# Nanobody substitutions against a DUF5615 family PIN-like protein

The target is a bacterial DUF5615 family PIN-like protein.

Target sequence: MTLLVDMNLPPTFASALESAGFSAVHWSDVGAPTADDFEILAWARQHGRVLITHDLDFSAILAASGDDAPSVVQLRAQDMLAPQLLQIVRMALTQHAAQIRRGALLSINEAGTRVRVLPLNR

Starting nanobody, numbered sequentially along the chain: QVQLVESGGGLVQAGGSLRLSCAASGAFSSIYAMTWFRQAPGKEREFVAAVKVRNGKATYLPSVKGRFTISRDNAKNTVYLQMSSLKPEDTAVYYCGGFKVDDDDEDFDRMYWGQGTQVTVSS

The two are predicted to dock like this:
Amino acid sequence: MTLLVDMNLPPTFASALESAGFSAVHWSDVGAPTADDFEILAWARQHGRVLITHDLDFSAILAASGDDAPSVVQLRAQDMLAPQLLQIVRMALTQHAAQIRRGALLSINEAGTRVRVLPLNR
Amino acid sequence: QVQLVESGGGLVQAGGSLRLSCAASGAFSSIYAMTWFRQAPGKEREFVAAVKVRNGKATYLPSVKGRFTISRDNAKNTVYLQMSSLKPEDTAVYYCGGFKVDDDDEDFDRMYWGQGTQVTVSS
């Protein structure tokens, strides 16, 4: 599975995911830092990448559009340190790989991971 | 539960203006954003505008930017879409939407929709 790390996470998080055996790019390496969320989602969909983000705007766009891709991993653990985030994201990607390949929204917080299969509307 | 009621639609000549309103009622503590979408006959539902409840930040469909303005009244839990320089291609049913975060354990994020209000722009 191939990953896209949003601007609200550091490029070193993408590097850490690569060291853990994933193919990952940071948005700063593929697009403009001023790109809006629709543009980032469209790029992720076009390139078959799973988006990893702290930004709730992507979930709102998916819910409103009814699109079945891209898969989004939504991080909702604001106090979580980067090493903990990496481990939790690695585990979630591994555990839910089949749903992610089909299209899913994952919500990750301190309590665990919640999963919804796309599309979200209706 | 969140309930949304749109009003202000109608028939208007090209170049004219309308103001749509969307009154939200019910539990608002986790509403993240209010939106307007539209659907013309034979077309898919299209994003028009959104405003974040916390900070008032607005986003627009490029084709309506500069012509439409989304705004909200915190005291009334109401969002508005001020439409000006209307064109026949703006003809559609306009839907108000509300995105609620952490609404339910199973459906943890949910978009709520109103019933829609018709806007018709004649040439």

All structures and binding changes here are computed predictions, not lab measurements.

## Candidate 1

The nanobody gets histidine in place of Tyr32, isoleucine in place of Asp104 and tyrosine in place of Glu106. Predicted binding is far weaker than for the starting design, which remains the parent. No reliable pose emerges. Tyr32, in CDR1, lay against target Leu56 and hydrogen-bonded to Asp57, while the two CDR3 acids only grazed target Arg114 and Arg116. Any of the substitutions could be responsible.

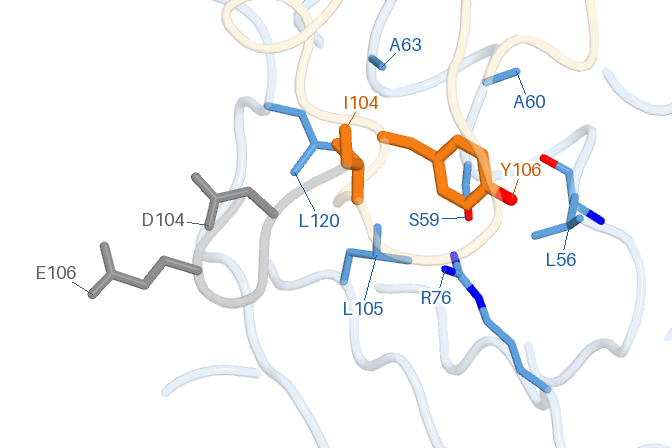
Tyr106 and Ile104 are overlaid on the parent's pose near target Arg76, Leu105 and Leu120, with old side chains gray, new ones orange and target residues blue. Dashes in these pictures mark polar contacts in a single prediction; the description keeps to bonds found in a majority of the models.

## Candidate 2

With alanine in place of Tyr32, arginine in place of Val101, leucine in place of Asp109 and valine in place of Met111, the design ranks far worse and has no dependable pose. All four original residues touched the target. Leucine cannot reproduce Asp109's salt bridge to target Arg76, and valine has less reach than Met111 toward target Ala63 and Ala64, but the effects cannot be separated.

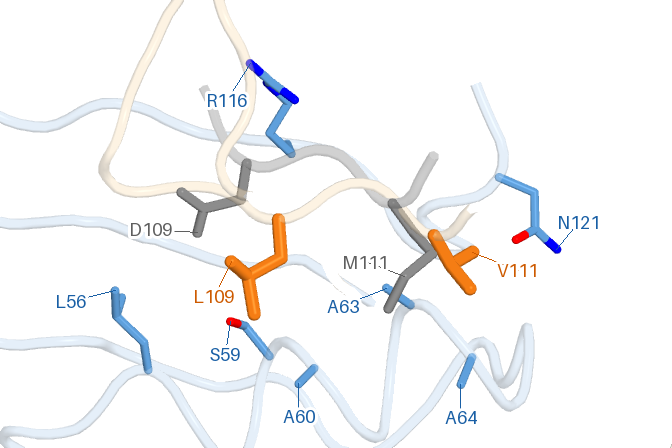
Leu109 and Val111 are shown with target Ala63, Ala64 and Arg116.

## Candidate 3

Asparagine in place of Tyr32, leucine in place of Val101 and tyrosine in place of Phe108 give a large predicted loss. The placement is uncertain. In the parent, Tyr32 and Val101 meet target Leu56, and Phe108 rests on the target strands carrying Leu105, Ser107 and Arg114 to Arg116. Even conservative substitutions may disturb such packing.

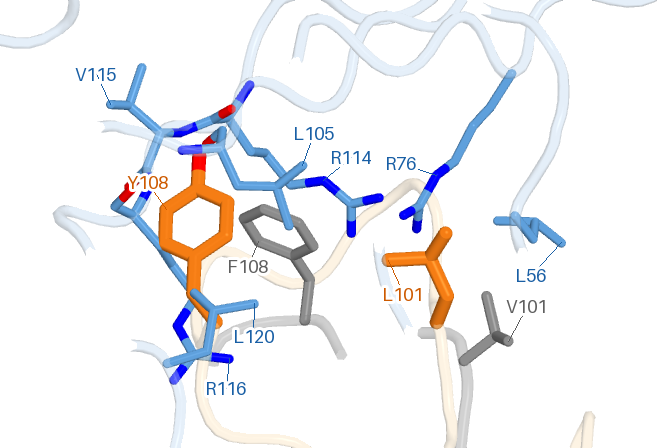
Tyr108 and Leu101 are overlaid on the parent's pose beside target Leu56, Leu105 and Arg116.

## Candidate 4

This candidate has serine in place of Thr59, glutamate in place of Asp104 and tyrosine in place of Phe108. It is predicted to bind far more weakly, again without a trustworthy pose. Thr59 and Asp104 made little or no contact, so suspicion falls on Tyr108, shared with candidate 3. Its hydroxyl may fit poorly, though it is never tested alone.

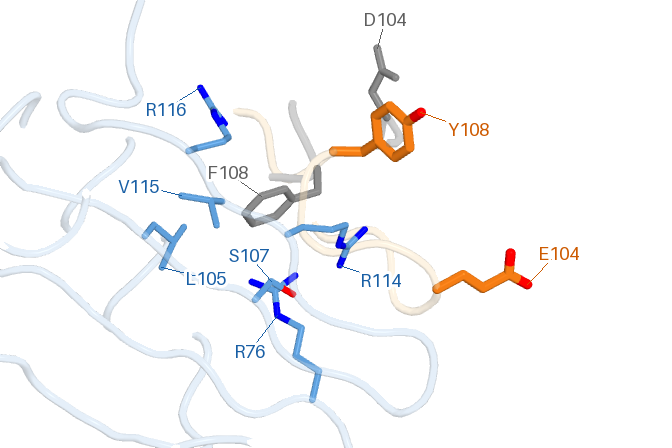
Tyr108 and Glu104 are overlaid on the parent's pose near target Leu105, Ser107, Arg114 and Arg116.

## Candidate 5

Tyrosine in place of Met111, in CDR3, is predicted to strengthen binding greatly, and this becomes the parent. Like methionine, the ring covers target Ala63 and Ala64, whose small side chains plausibly leave a flat helical surface suited to an aromatic group.

The pose also shifts. Nanobody Tyr32 gains a hydrogen bond to target Asp55, Thr35 reaches target Ala64, and framework Arg45 bonds to the backbone of target Ala63. Nanobody Asp102 loses its salt bridges to target Arg76 and Arg114, so the gain may reflect better seating overall.

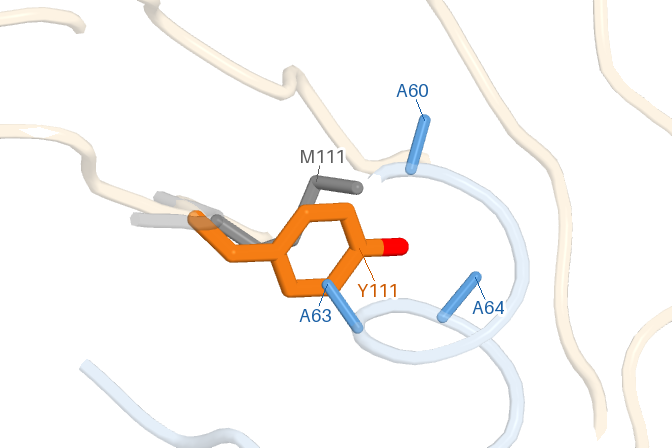
Tyrosine in place of Met111 is shown with target Ala60, Ala63 and Ala64.

## Candidate 6

Tyrosine in place of Phe28 leaves predicted binding about the same, and the parent is kept. Neither ring at this CDR1 position makes steady contact with the target. Nanobody Phe108 picks up packing on target Arg114 and Arg116, with no evident benefit.

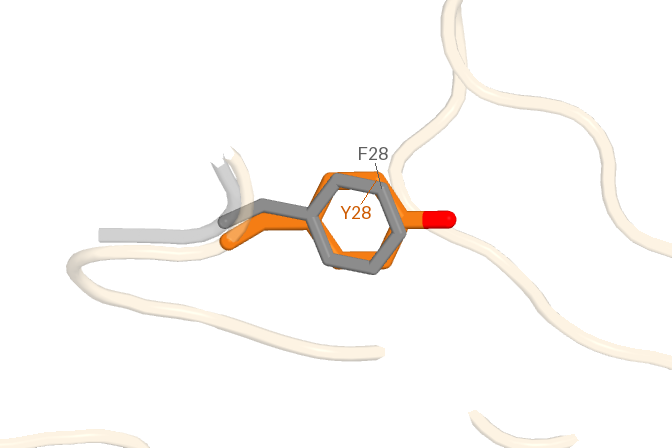
Tyrosine in place of Phe28 is shown, with no target residue close enough to draw.

## Candidate 7

Here CDR3 takes glutamine in place of Val101, glutamate in place of Asp102, leucine in place of Glu106 and phenylalanine in place of Tyr111. It ranks worse than the parent. Gln101 and Phe111 preserve the earlier packing, but Leu106 gives up glutamate's salt bridge to target Arg76 and hydrogen bond to Asn109. Nanobody Asp109 also loses its bridge to that arginine. Leaving this positive charge with fewer partners may explain the loss.

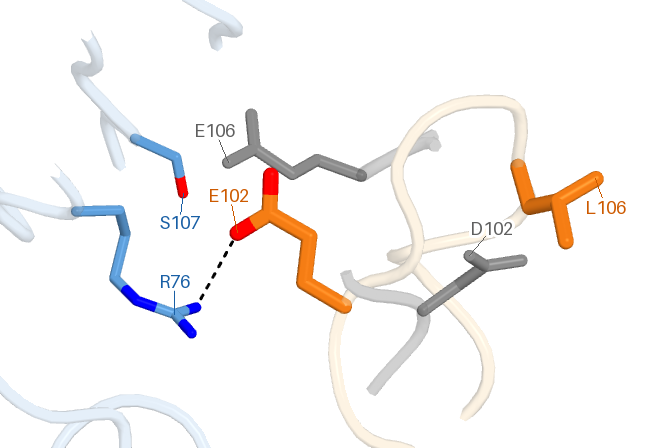
Leu106 and Glu102 are shown near target Arg76 and Ser107, with the parent overlaid on the new pose.

## Candidate 8

Methionine in place of Tyr32, lysine in place of Thr35, serine in place of Asp102 and lysine in place of Glu106 are predicted to weaken binding sharply. No convincing pose is found. Possible causes include losing Tyr32's hydrogen bonds to target Asp55 and Asp57, crowding target Ala64 with Lys35, and facing target Arg76 with a like charge at Lys106.

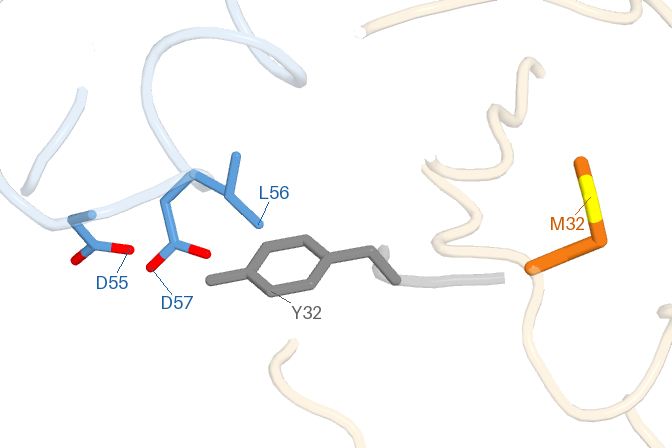
Met32 is overlaid on the parent's pose beside target Asp55, Leu56 and Asp57.

## Candidate 9

With aspartate in place of Val101, tryptophan in place of Phe108 and proline in place of Asp109, the nanobody is predicted to bind more tightly. All three carry forward into the new parent.

Phe108 had no steady contact in the previous parent, whereas Trp108 spreads over target Leu105, Ser107, Arg114 and Arg116 and makes a backbone hydrogen bond to Arg116. Pro109 trades the salt bridge with target Arg76 for packing on Leu105, Arg116 and Leu120. Asp101 takes over that bridge, hydrogen-bonds to target Gln74 and still touches Leu56. The loop seems to gain nonpolar contact while keeping the charge paired, though no single substitution can be credited.

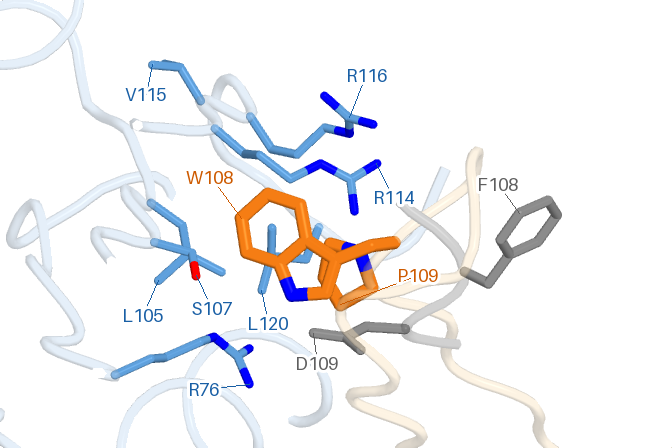
Trp108 and Pro109 are shown with target Leu105, Ser107, Arg114, Arg116 and Leu120.

## Candidate 10

Arginine in place of Tyr32, glutamate in place of Thr59, proline in place of Phe99 and glycine in place of Asp107 bring a large predicted loss, with no reliable pose. In this parent, CDR2's Thr59 hydrogen-bonds to target Asp36 and the backbone of Phe38, so glutamate could be repelled there. Proline also removes the Phe99 ring from target Ser59, Ala60 and Ala63.

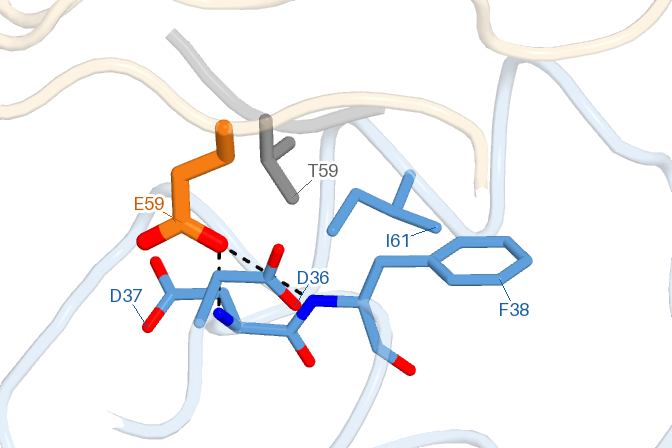
Glutamate in place of Thr59 is shown with target Asp36, Asp37, Phe38 and Ile61.

## Candidate 11

Threonine in place of Lys52, in CDR2, ranks about level with the parent and is not carried forward. Lysine formed salt bridges with target Asp55 and Asp57, while threonine only brushes Asp57. Those bridges apparently add little, perhaps because water competes well for the charges.

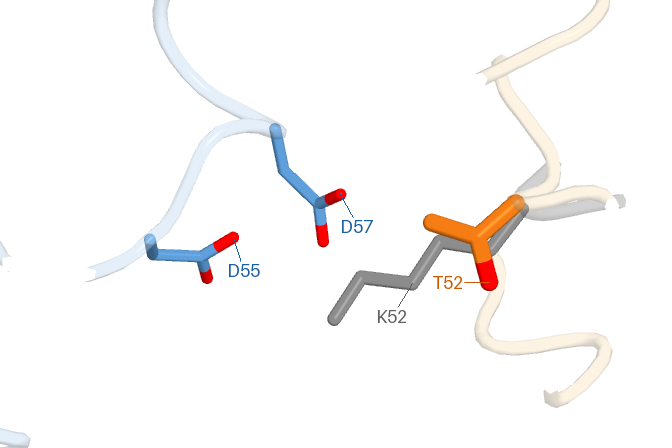
Threonine in place of Lys52 is shown with target Asp55 and Asp57.

## Candidate 12

With isoleucine in place of Thr35, predicted binding is much weaker. Isoleucine keeps the contact with target Ala64 and adds Ala60, yet nanobody Tyr32 loses its hydrogen bonds to target Asp55 and Asp57, and Glu106 its backbone bond to target Arg114. The extra bulk may keep the nanobody from settling against the helix.

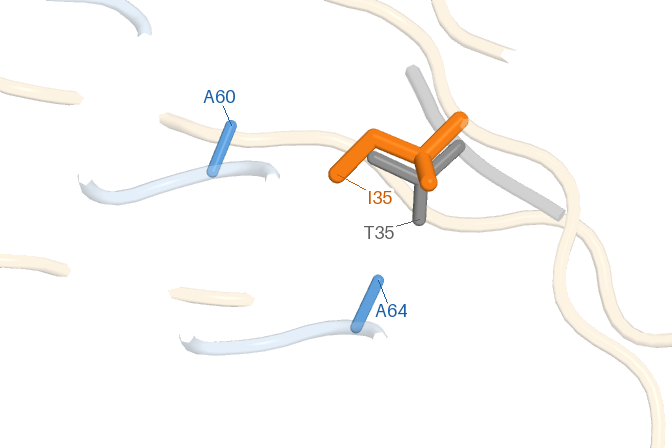
Isoleucine in place of Thr35 is shown with target Ala60 and Ala64.

## Candidate 13

The substitutions are threonine in place of Tyr32, glutamine in place of Lys57, lysine in place of Thr59 and asparagine in place of Asp103. The result ranks far worse. Thr32 loses the contacts with target Asp55, Leu56 and Asp57, and Lys59 touches target Phe38 without threonine's hydrogen bonds. Neutral Asn103 cannot keep the salt bridges to target Arg76 and Arg114, while position 57 is marginal either way. The cost is probably shared.

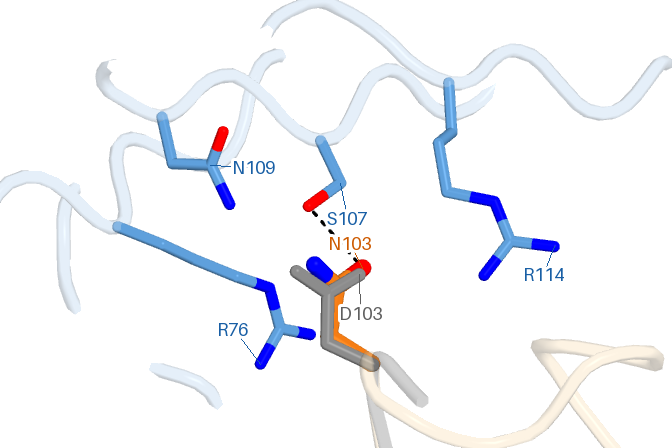
Asparagine in place of Asp103 is shown with target Arg76, Ser107, Asn109 and Arg114.

## Candidate 14

Glutamine in place of Tyr32, isoleucine in place of Phe99, leucine in place of Glu106 and phenylalanine in place of Tyr111 are predicted to weaken binding. Gln32 keeps target Leu56 but not the hydrogen bonds to Asp55 and Asp57. Ile99 no longer reaches target Ala63, and Leu106 loses a backbone bond to target Arg114. Phe111 still covers target Ala63 and Ala64, so the contacts do not show whether its missing hydroxyl matters.

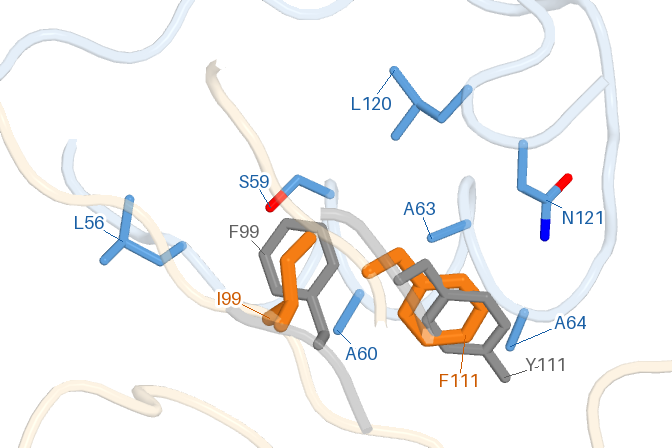
Ile99 and Phe111 are shown with target Ser59, Ala60, Ala63, Ala64 and Asn121.

## Candidate 15

Glycine in place of Ser30, histidine in place of Tyr32, isoleucine in place of Ala33 and glutamine in place of Asp101 give a predicted gain, making this the parent.

Ala33 hardly reached target Ala60, whereas Ile33 packs against Leu56, Asp57 and Ala60. That may compensate for His32, which keeps target Leu56 but drops tyrosine's hydrogen bonds. Gln101 retains target Leu56 and Gln74 without the salt bridge to Arg76, and Gly30 has no steady contact. His32 and Gln101 each appeared earlier in a design that ranked worse, so context probably matters.

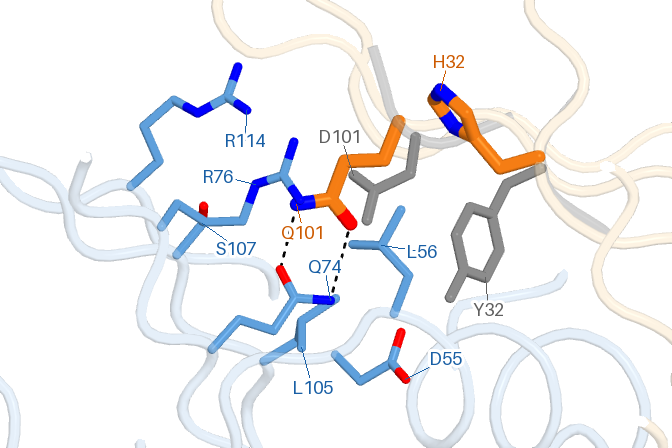
Gln101 and His32 are shown with target Asp55, Leu56, Gln74 and Arg76.

## Candidate 16

Tyrosine in place of Thr59 is predicted to bind far more weakly than the parent. It hydrogen-bonds to target Asp37 and Asp57, but gives up threonine's bonds to Asp36 and the backbone of Asp37 and Phe38, along with packing on Ile61. Neighbouring nanobody Tyr60 also loses its backbone bond to target Asp36. The ring seems too large for this close approach.

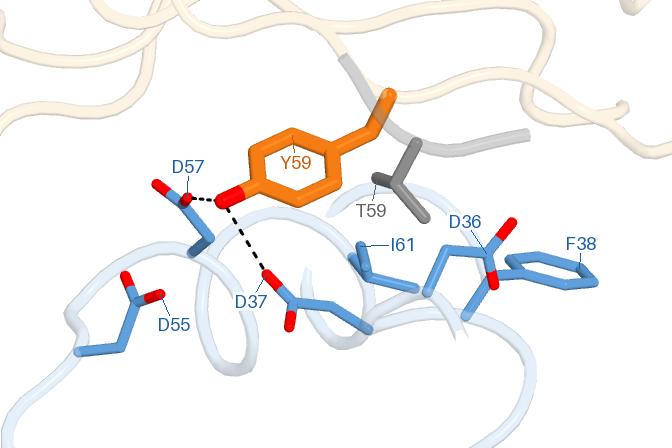
Tyrosine in place of Thr59 is shown with target Asp36, Asp37, Phe38, Asp57 and Ile61.

## Candidate 17

With valine in place of each of Phe99, Trp108 and Tyr111, the design ranks far worse and is set aside. The pose shifts. Val99 keeps only target Ala60, and Val108 touches target Arg116 and Leu120 but leaves most of the strand surface that tryptophan covered. Val111 still meets target Ala63 and Ala64. Short, branched side chains probably cannot replace these broad rings together.

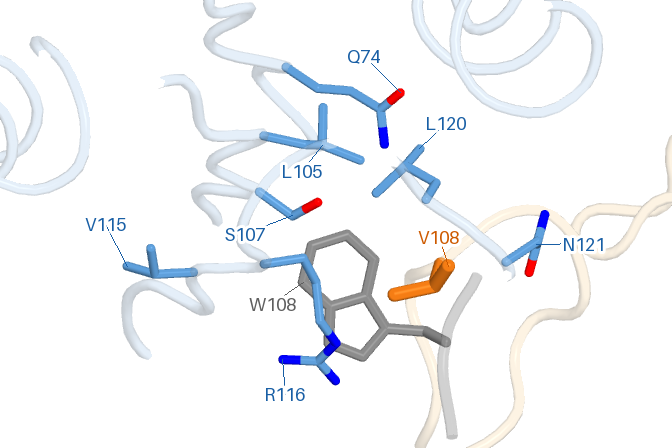
Valine in place of Trp108 is shown with target Leu105, Ser107, Val115, Arg116 and Leu120.

## What the predictions favor

Candidate 15 is the best overall, with a confidently modelled interface and far stronger predicted binding than the start. It carries Gly30, His32, Ile33, Gln101, Trp108, Pro109 and Tyr111.

Final sequence: QVQLVESGGGLVQAGGSLRLSCAASGAFSGIHIMTWFRQAPGKEREFVAAVKVRNGKATYLPSVKGRFTISRDNAKNTVYLQMSSLKPEDTAVYYCGGFKQDDDDEDWPRYYWGQGTQVTVSS

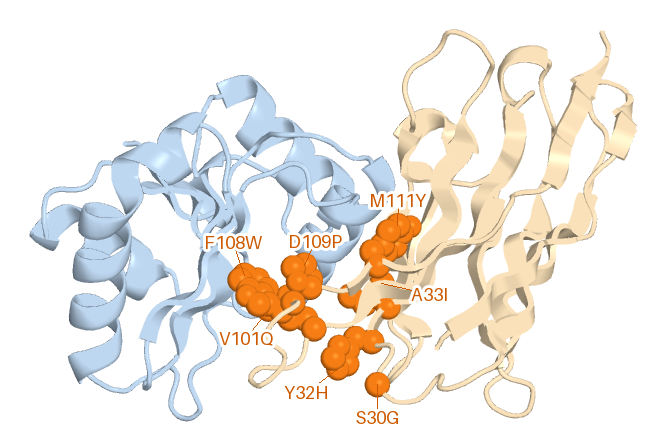
The final complex is shown with the target pale blue, the nanobody pale orange and the side chains that differ from the start as orange spheres.

On the target helix from Leu56 to Ala64, the predictions favor aromatic rings at nanobody positions 99 and 111, nonpolar bulk at 33 and a small threonine at 35. Tyr111 is the only gain isolated by a single substitution. On the strands around target Leu105 and Arg116, they favor Trp108 with Pro109, and an acid such as nanobody Asp103 to pair with target Arg76.

Nanobody Thr59 suits the backbone around target Asp36 to Phe38, and every candidate replacing it ranks far worse. Framework Arg45 and Phe47 add contacts around target Ala64. Nanobody position 101 accommodates aspartate or glutamine to bond with target Gln74, while Phe28 and Lys52 each tolerate the substitution tried.

The predictions argue against enlarging nanobody residues 35 or 59, shrinking the CDR3 aromatics together, or leaving target Arg76 without an acidic partner. Replacing Tyr32 also calls for care, since the only such design that ranks better includes Ile33 beside it.